User: The target is UPF0386 protein HNE_3437 from Hyphomonas neptunium.

Target sequence: MDISRAEQRILHLLAQGGRIDLVRDEAGKLTDAHCYSRDGWRYTGLDMALFRKLKRRRTIASERGQPYRITRRGLQLVRSQPDNC

Starting antibody Fv, each chain numbered sequentially: VH: QVQLQQSGTELMRPGASVKISCKAFGYTFTSYGMNWMKQRPGQGLDWIGYIYVGNDFTTNNRKFKGKATLTVDRSSSTAYMELSSLTSEDSAVYYCARGFTDTSPLDYWGQGTLVTVSA VL: DIVLTQSPTYLAVSLGQRATISCRASESVIIFDKNALHWYQQKPGQPPKLLIYRASNLASGIPARFSGSGSRTDFTLTINPVETDDVATYYCQQSVFFKSTFGSGTKLEIK

Computed backbone of the complex, before any changes:
């Protein structure tokens, strides 16, 4: 499975204990996703298109709708890319 | 009180493999990553790779693809680096150093392990 | 990969004078609004020792005559005044996204 550099950067942060939190509007529509490092700093390189792509590829998941964390599939995918950035 | 203690000098033949240890003291081993560096005589520092002790996730320098394998043993608070298919180009001092996050420095270093591969 | 270029390669400075070492990155080393750029001192037969972290923060136990400055791509290590104990090789290192690279080093000598 090919992953983009942008996907790889997000998955790297999540692999090291990071998370993604979701933002919804008052109608319950998902409007934003915020990526945080293990120590709580926000990475601004995540947008909704990238979030949906990571979710569709089953590289991230949540137990109760949020936070999203890296899955075993995500960890295996990043590990199969030894020259990751 | 933080300390990294590396295994001793290795004298090796070409084609062999060597496993260097780095034992951690004085901190929560699983909360940090361990980095490995190579330094040839009279030359600068090459970063080999990184392992996050919390979940065994690794990131390697492409230059060392297939050369270095990083592992940890949490029960003994020890990180390992295995170098395979040794050549004279692998003769160097190898260092371990801990890191917290990607904004953090390599704050404590091991004493270094000399590996010499006879031509 | 982010390439770090140090200059000069060799630096000879009189005792009591100022030494200035440059590190330039091929792309920005800012992540989380912090400069992920660090400086180390290495004497022969010893591992590197941390001097400055995140561009300008003095590490514990390091004399105040060491200082760091710069941002994004251009960084400077300053030693003022230079003492005999400072004869060593100095390296910059970046840590962005856990994939480190080092500068090629600057060897400081007393003239």
């Amino acid at each position: 499975m090919d992953i983009s550099r942008a996907e790889q950067r997000i998955l790297h942060l999540l692999a090291q204990g990071g998370r993604i939190d979701l933002v919804r509007d008052e109608a319950g529509k998902l409007t934003d996703a915020h990526c945080y490092s293990r120590d709580g700093w926000r990475y601004t390189g995540l947008d909704m298109a990238l979030f949906r792509k990571l979710k569709r590829r089953r590289t991230i998941a949540s137990e109760r709708g949020q936070p999203y964390r890296i899955t075993r599939r995500g960890l295996q995918l990043v590990r199969s890319q030894p020259d990751n950035c | 009180q933080v300390q990294l203690q590396q295994s001793g000098t290795e004298l090796m033949r070409p084609g062999a493999s060597v496993k260097i240890s780095c034992k951690a003291f004085g901190y929560t081993f699983t909360s940090y990553g361990m980095n490995w560096m190579k330094q040839r005589p009279g030359q600068g520092l090459d970063w080999i790779g990184y392992i996050y002790v919390g979940n065994d996730f690794t990131t390697n320098n492409r230059k060392f693809k297939g050369k270095a394998t990083l592992t940890v043993d949490r029960s003994s608070s020890t990180a390992y680096m295995e170098l395979s298919s040794l050549t004279s180009e692998d003769s160097a001092v190898y260092y371990c150093a801990r890191g917290f996050t990607d904004t953090s420095p390599l704050d404590y270093w091991g004493q270094g392990t000399l590996v010499t591969v006879s031509a | 990969d982010i390439v770090l270029t140090q200059s000069p390669t060799y630096l000879a400075v009189s005792l009591g004078q100022r030494a200035t070492i440059s590190c330039r990155a091929s792309e920005s080393v800012i992540i989380f609004d912090k400069n992920a750029l660090h400086w180390y001192q290495q004497k022969p037969g010893q591992p590197p020792k941390l001097l400055i972290y995140r561009a300008s923060n003095l590490a514990s136990g390091i004399p105040a005559r060491f200082s760091g400055s710069g941002s994004r791509t251009d960084f400077t290590l300053t030693i003022n005044p230079v003492e005999t104990d400072d004869v060593a090789t100095y390296y910059c290192q970046q840590s962005v996204f856990f994939k480190s690279t080092f500068g090629s080093g600057t060897k400081l000598e007393i003239k």

Expert: All structures and binding effects here are computed estimates that would need confirming by experiment.

User: After changing heavy-chain tyrosine 52 to glutamate and light-chain phenylalanine 32 to tryptophan, does binding go down?

Expert: Yes, it is predicted to drop. In the template, the best design so far, Tyr52 lies against target Gln16 and Arg38, while Phe32 nestles among target Leu13, Ser37, Trp41, Arg42 and Tyr43. The mutant has no reliable pose, and either change could be responsible.

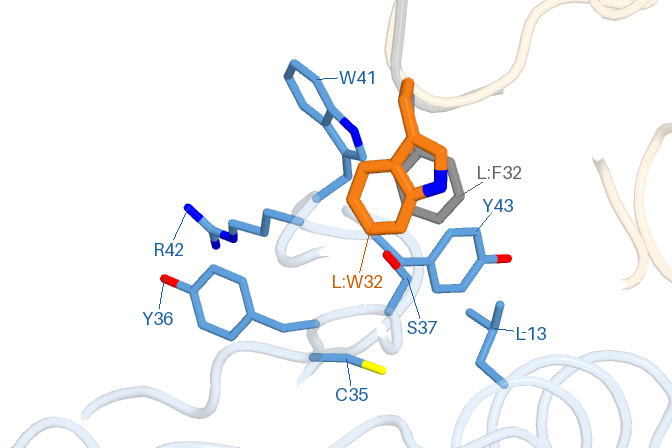
Light-chain phenylalanine 32 to tryptophan, overlaid on the template's pose near target Leu13, Trp41 and Tyr43, with the old side chain gray, the new orange and the target blue. In every panel, a dashed line is a polar contact in that particular model; a bond that most other predictions lack is treated as absent in the text.

User: How does heavy-chain asparagine 55 to tyrosine change affinity?

Expert: The prediction raises it. Asn55 hydrogen-bonds to the backbone of target Ala15. Tyr55 instead covers Ala15, Gly17, Ile70 and Leu75, and its backbone bonds to target Arg79. Heavy-chain Thr59 gains a hydrogen bond to target His12, while heavy-chain Tyr50 loses one to Gln16. The added nonpolar contact may explain the gain. This becomes the template.

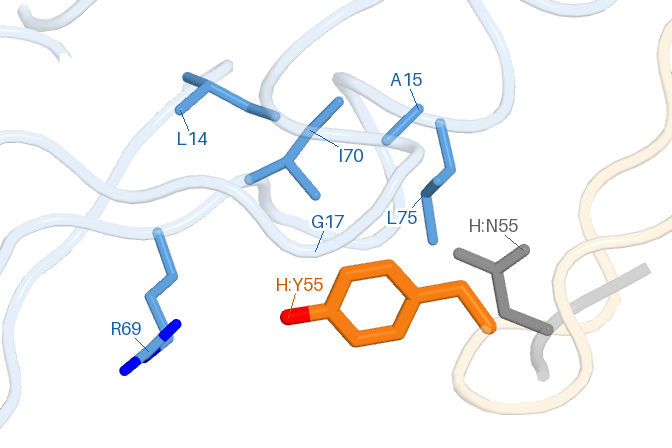
Heavy-chain asparagine 55 to tyrosine, near target Ala15, Gly17, Ile70 and Leu75.

User: For heavy-chain phenylalanine 100 to lysine, which way does binding move?

Expert: Sharply downward in the model, with no dependable pose. Phe100 rests on target Arg38 and Asp39 and bonds to Arg38 through its backbone. Lysine removes the ring and puts positive charge near an arginine, which may be unfavorable in this template.

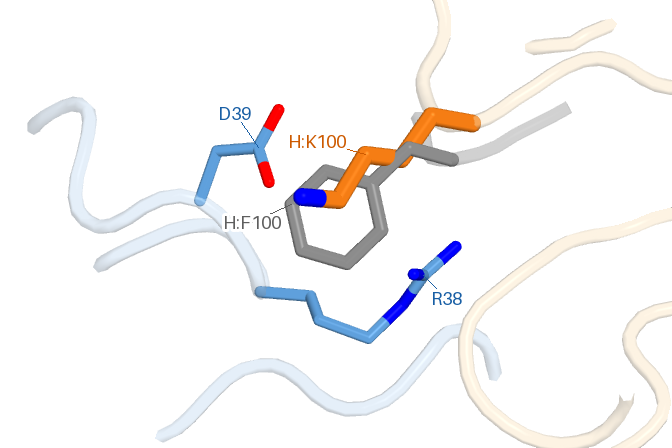
Heavy-chain phenylalanine 100 to lysine, beside target Arg38 and Asp39.

User: Would it bind better or worse with heavy-chain tyrosine 55 to phenylalanine and phenylalanine 100 to isoleucine?

Expert: Much worse, by prediction. Tyr55 loses its hydroxyl by the target's Ala15 patch, and a branched chain replaces the ring against Arg38 and Asp39. No convincing pose emerges, and the two effects cannot be separated.

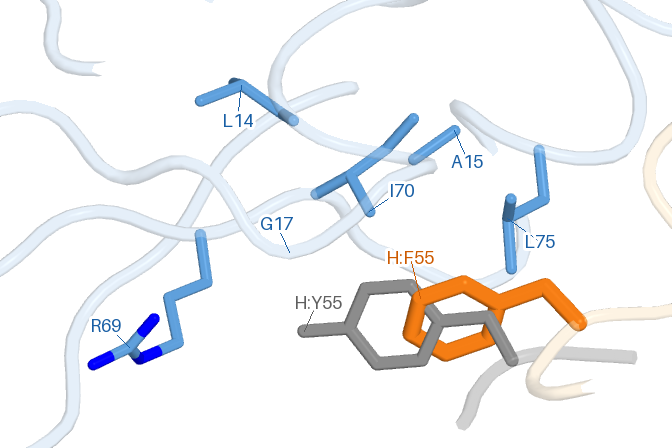
Heavy-chain tyrosine 55 to phenylalanine, near target Ala15, Ile70 and Leu75.

User: Is the heavy-chain threonine 101 to leucine mutant a weaker or stronger partner?

Expert: Far weaker, the model suggests, and its placement is uncertain. Thr101 touches target Arg38 and Asp39 and hydrogen-bonds to Asp39. Leucine is bulkier and has no hydroxyl, so it probably suits this charged loop poorly.

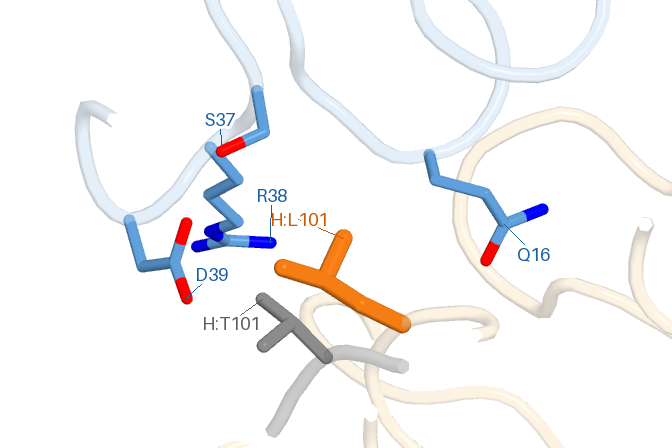
Heavy-chain threonine 101 to leucine, beside target Arg38 and Asp39.

User: Do heavy-chain tyrosine 52 to lysine and threonine 103 to leucine leave the target more firmly bound?

Expert: No, predicted binding is far looser, without a trustworthy pose. Tyr52 meets target Gln16, Gly17 and Arg38, and Thr103 hydrogen-bonds to target Asp39. Losing the ring, the hydrogen bond or both could account for it.

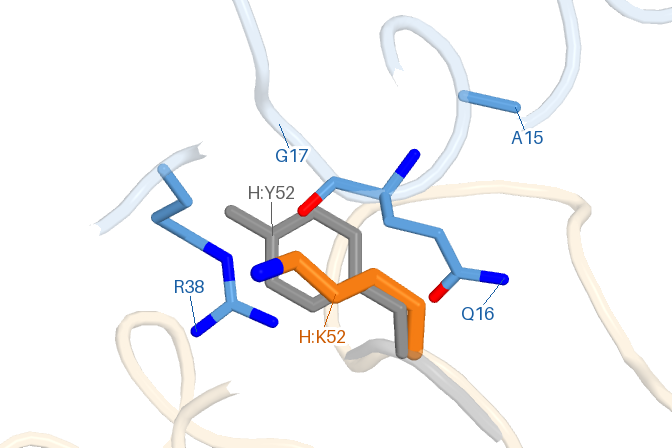
Heavy-chain tyrosine 52 to lysine, overlaid on the template's pose near target Gln16, Gly17 and Arg38.

User: After heavy-chain phenylalanine 100 to tyrosine and light-chain phenylalanine 32 to leucine, does binding fall?

Expert: Yes, steeply in the prediction, and the pose is unresolved. Tyrosine adds a hydroxyl near target Arg38, while leucine may underfill the space by target Leu13, Trp41 and Tyr43. Neither change can be blamed individually.

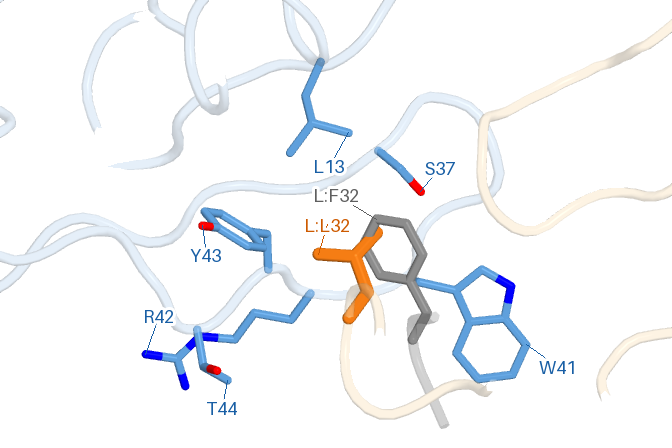
Light-chain phenylalanine 32 to leucine, among target Leu13, Trp41, Arg42 and Tyr43.

User: How do heavy-chain phenylalanine 100 to lysine and aspartate 102 to lysine affect affinity?

Expert: They are predicted to raise it greatly. Lys100 gives up the ring's packing but keeps the backbone bond to target Arg38. Asp102 has no stable target contact, whereas Lys102 bonds through its backbone to Gln16. Heavy-chain Tyr52 gains a hydrogen bond to Arg38, and light-chain Phe97 gains contact with target Leu13 and Tyr43, though a few other contacts lapse.

Since Lys100 alone fares badly, the change at 102 makes the difference here, but it is untested by itself. Neither lysine shows a salt bridge, so the loop may simply sit better. This becomes the template.

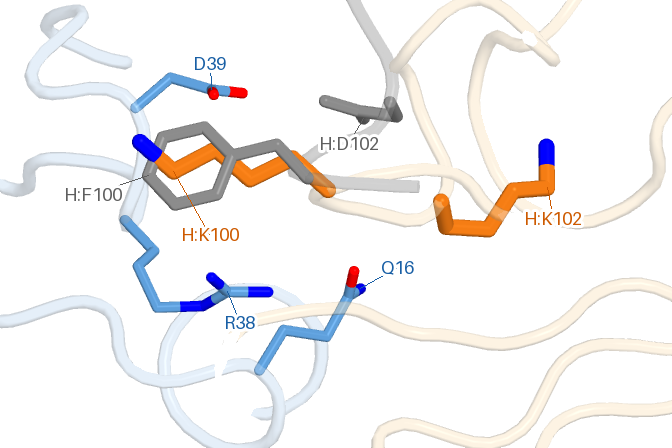
Heavy-chain phenylalanine 100 and aspartate 102, each to lysine, near target Gln16, Arg38 and Asp39.

User: For light-chain lysine 34 to valine and phenylalanine 97 to glycine, which direction does binding take?

Expert: Far downward, as computed, with no credible pose. Lys34 lies on target Trp41, and Phe97 on Arg9, Leu13 and Tyr43. Both replacements are smaller and probably forfeit packing, though their shares are unknown.

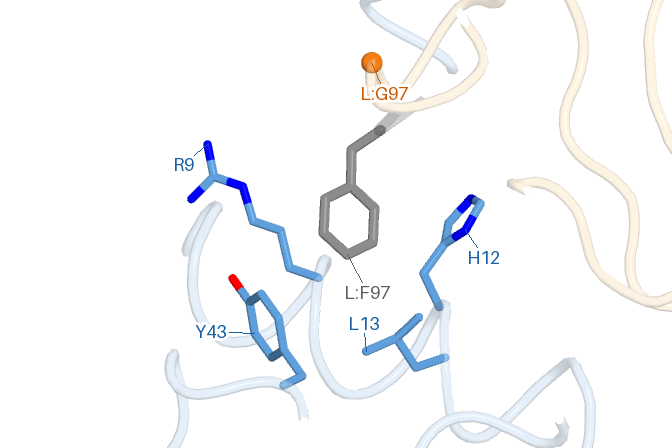
Light-chain phenylalanine 97 to glycine, overlaid on the template's pose near target Arg9, His12, Leu13 and Tyr43.

User: Would binding be better or worse after heavy-chain tyrosine 55 to asparagine?

Expert: Better, according to the model. The ring's contacts with target Ala15, Gly17 and Ile70 go, as does the backbone bond to Arg79. Asn55 restores the bond to Ala15's backbone, and light-chain Phe98 gains contact with target Asp83. This reverses the earlier preference, perhaps because the two lysines alter the fit; the contacts do not settle why. The template now carries Asn55 again.

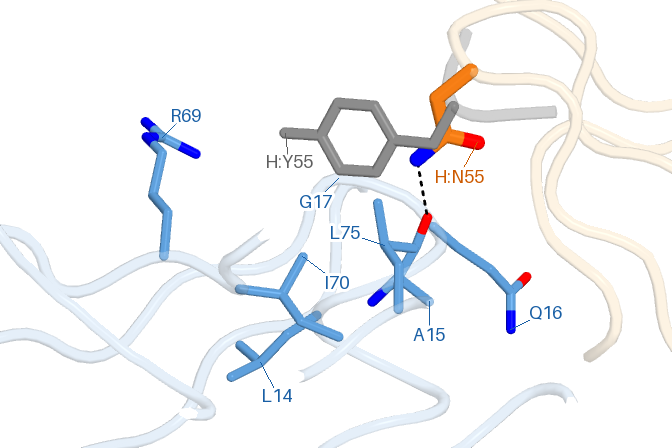
Heavy-chain tyrosine 55 to asparagine, near target Ala15, Gly17 and Ile70.

User: Is the heavy-chain tyrosine 32 to tryptophan mutant a weaker or stronger partner?

Expert: Apparently neither, as predicted binding is about level. Both rings only graze target Arg38, so the extra size seems to add little. The template keeps tyrosine.

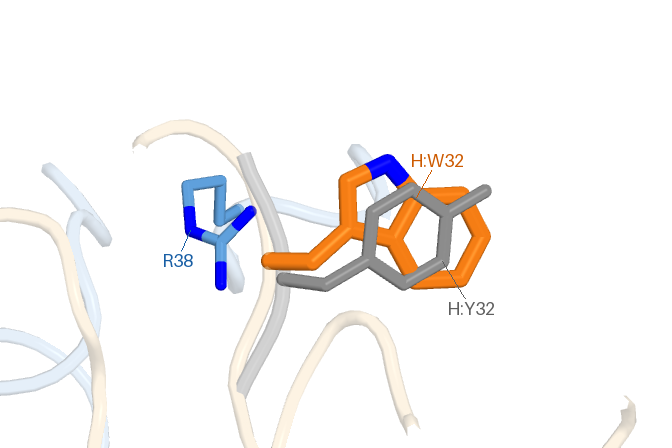
Heavy-chain tyrosine 32 to tryptophan, near target Arg38.

User: Does light-chain phenylalanine 97 to valine hold the target more firmly?

Expert: No, the expected hold is much weaker, and no reliable pose forms. Phe97 spans target Arg9, His12, Leu13 and Tyr43. Valine is also hydrophobic but probably too short to bridge them, consistent with the earlier glycine mutant.

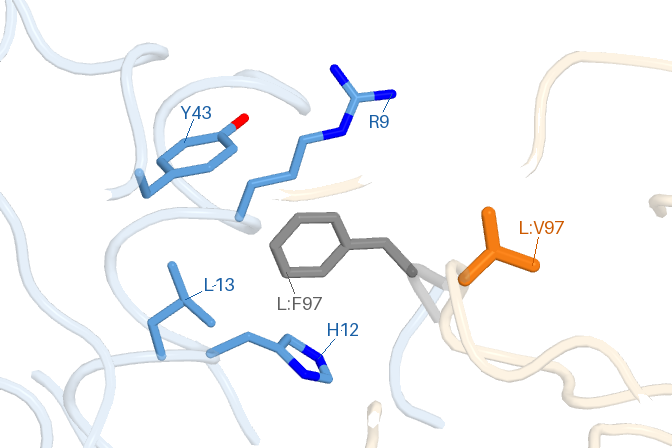
Light-chain phenylalanine 97 to valine, overlaid on the template's pose near target Arg9, His12, Leu13 and Tyr43.

User: After heavy-chain threonine 59 to serine, does binding go down?

Expert: Yes, it declines in the prediction. Thr59 leans on target His12 and hydrogen-bonds to Asn84. Serine bonds to both but loses the packing, suggesting that threonine's methyl group is worth more than the extra bond.

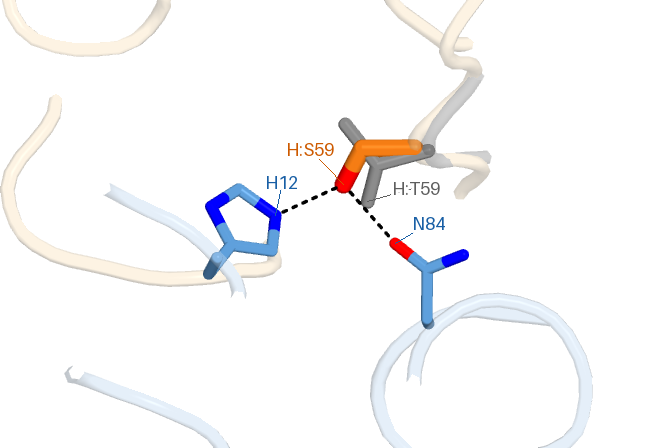
Heavy-chain threonine 59 to serine, beside target His12 and Asn84.

User: How does heavy-chain threonine 58 to proline change affinity?

Expert: It lowers predicted affinity greatly. Thr58 bonds through its backbone to target Asn84, whereas proline merely brushes Arg79. Heavy-chain Asn60 also loses its backbone pairing with Asn84, and Thr101 its bond to target Asp39. Proline is rigid and lacks an amide hydrogen, so it probably disrupts this stretch of backbone.

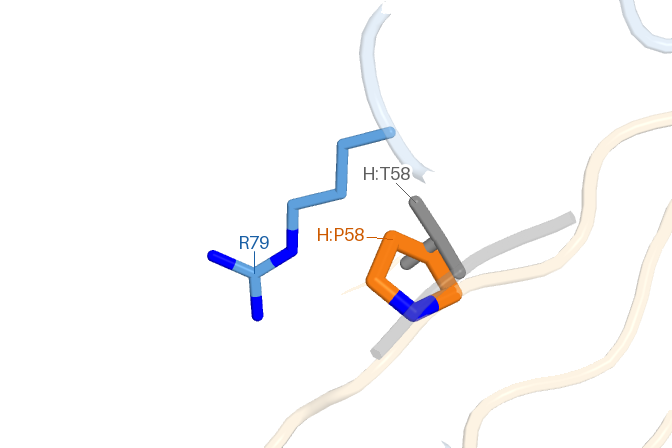
Heavy-chain threonine 58 to proline, near target Arg79.

User: For heavy-chain tyrosine 52 to lysine alone, which way does binding move?

Expert: Strongly downward by prediction, leaving the pose in doubt. Tyr52 packs against target Gln16 and Arg38 and hydrogen-bonds to Arg38. Mutants with either charge here fare poorly, so the missing tyrosine probably matters more than charge repulsion.

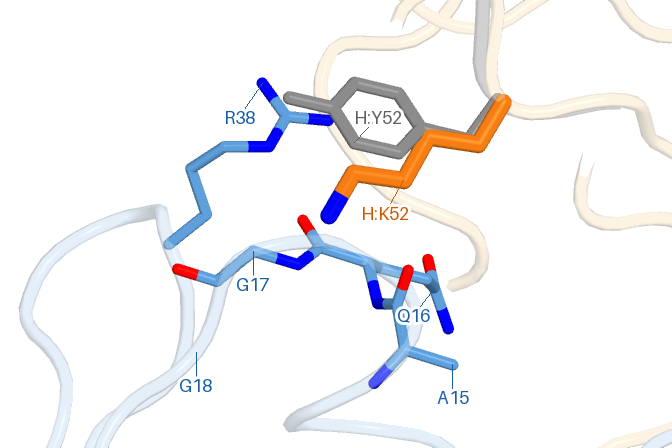
Heavy-chain tyrosine 52 to lysine, overlaid on the template's pose near target Gln16 and Arg38.

User: Which design is best overall, and what does this target want?

Expert: The best differs from the start only by heavy-chain Lys100 and Lys102, and is predicted to bind far better.

Its sequence: VH: QVQLQQSGTELMRPGASVKISCKAFGYTFTSYGMNWMKQRPGQGLDWIGYIYVGNDFTTNNRKFKGKATLTVDRSSSTAYMELSSLTSEDSAVYYCARGKTKTSPLDYWGQGTLVTVSA VL: DIVLTQSPTYLAVSLGQRATISCRASESVIIFDKNALHWYQQKPGQPPKLLIYRASNLASGIPARFSGSGSRTDFTLTINPVETDDVATYYCQQSVFFKSTFGSGTKLEIK

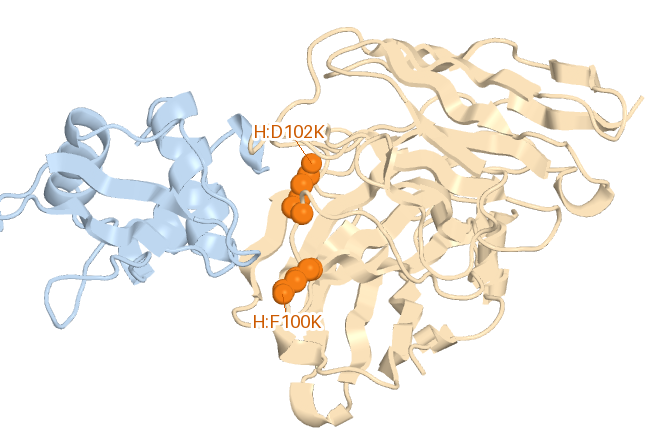
The final complex, with the target pale blue, the binder pale orange and the changed side chains as orange spheres.

The predictions favor aromatic rings at heavy-chain Tyr52, against target Gln16 and Arg38, and light-chain Phe97, across target Arg9, His12, Leu13 and Tyr43. Light-chain Phe32 and Lys34 cover target Trp41, though neither is changed alone.

On the heavy chain, they favor the lysine pair, with backbone bonds to target Arg38 and Gln16, and Asn55 alongside that pair. Small, polar Thr101 suits target Asp39, Thr59 suits His12, and the backbone at 58 and 60 needs to stay available to Asn84.

They argue against shrinking light-chain Phe97 and, on the heavy chain, against charge at 52, proline at 58, serine at 59, leucine at 101, or Lys100 without Lys102.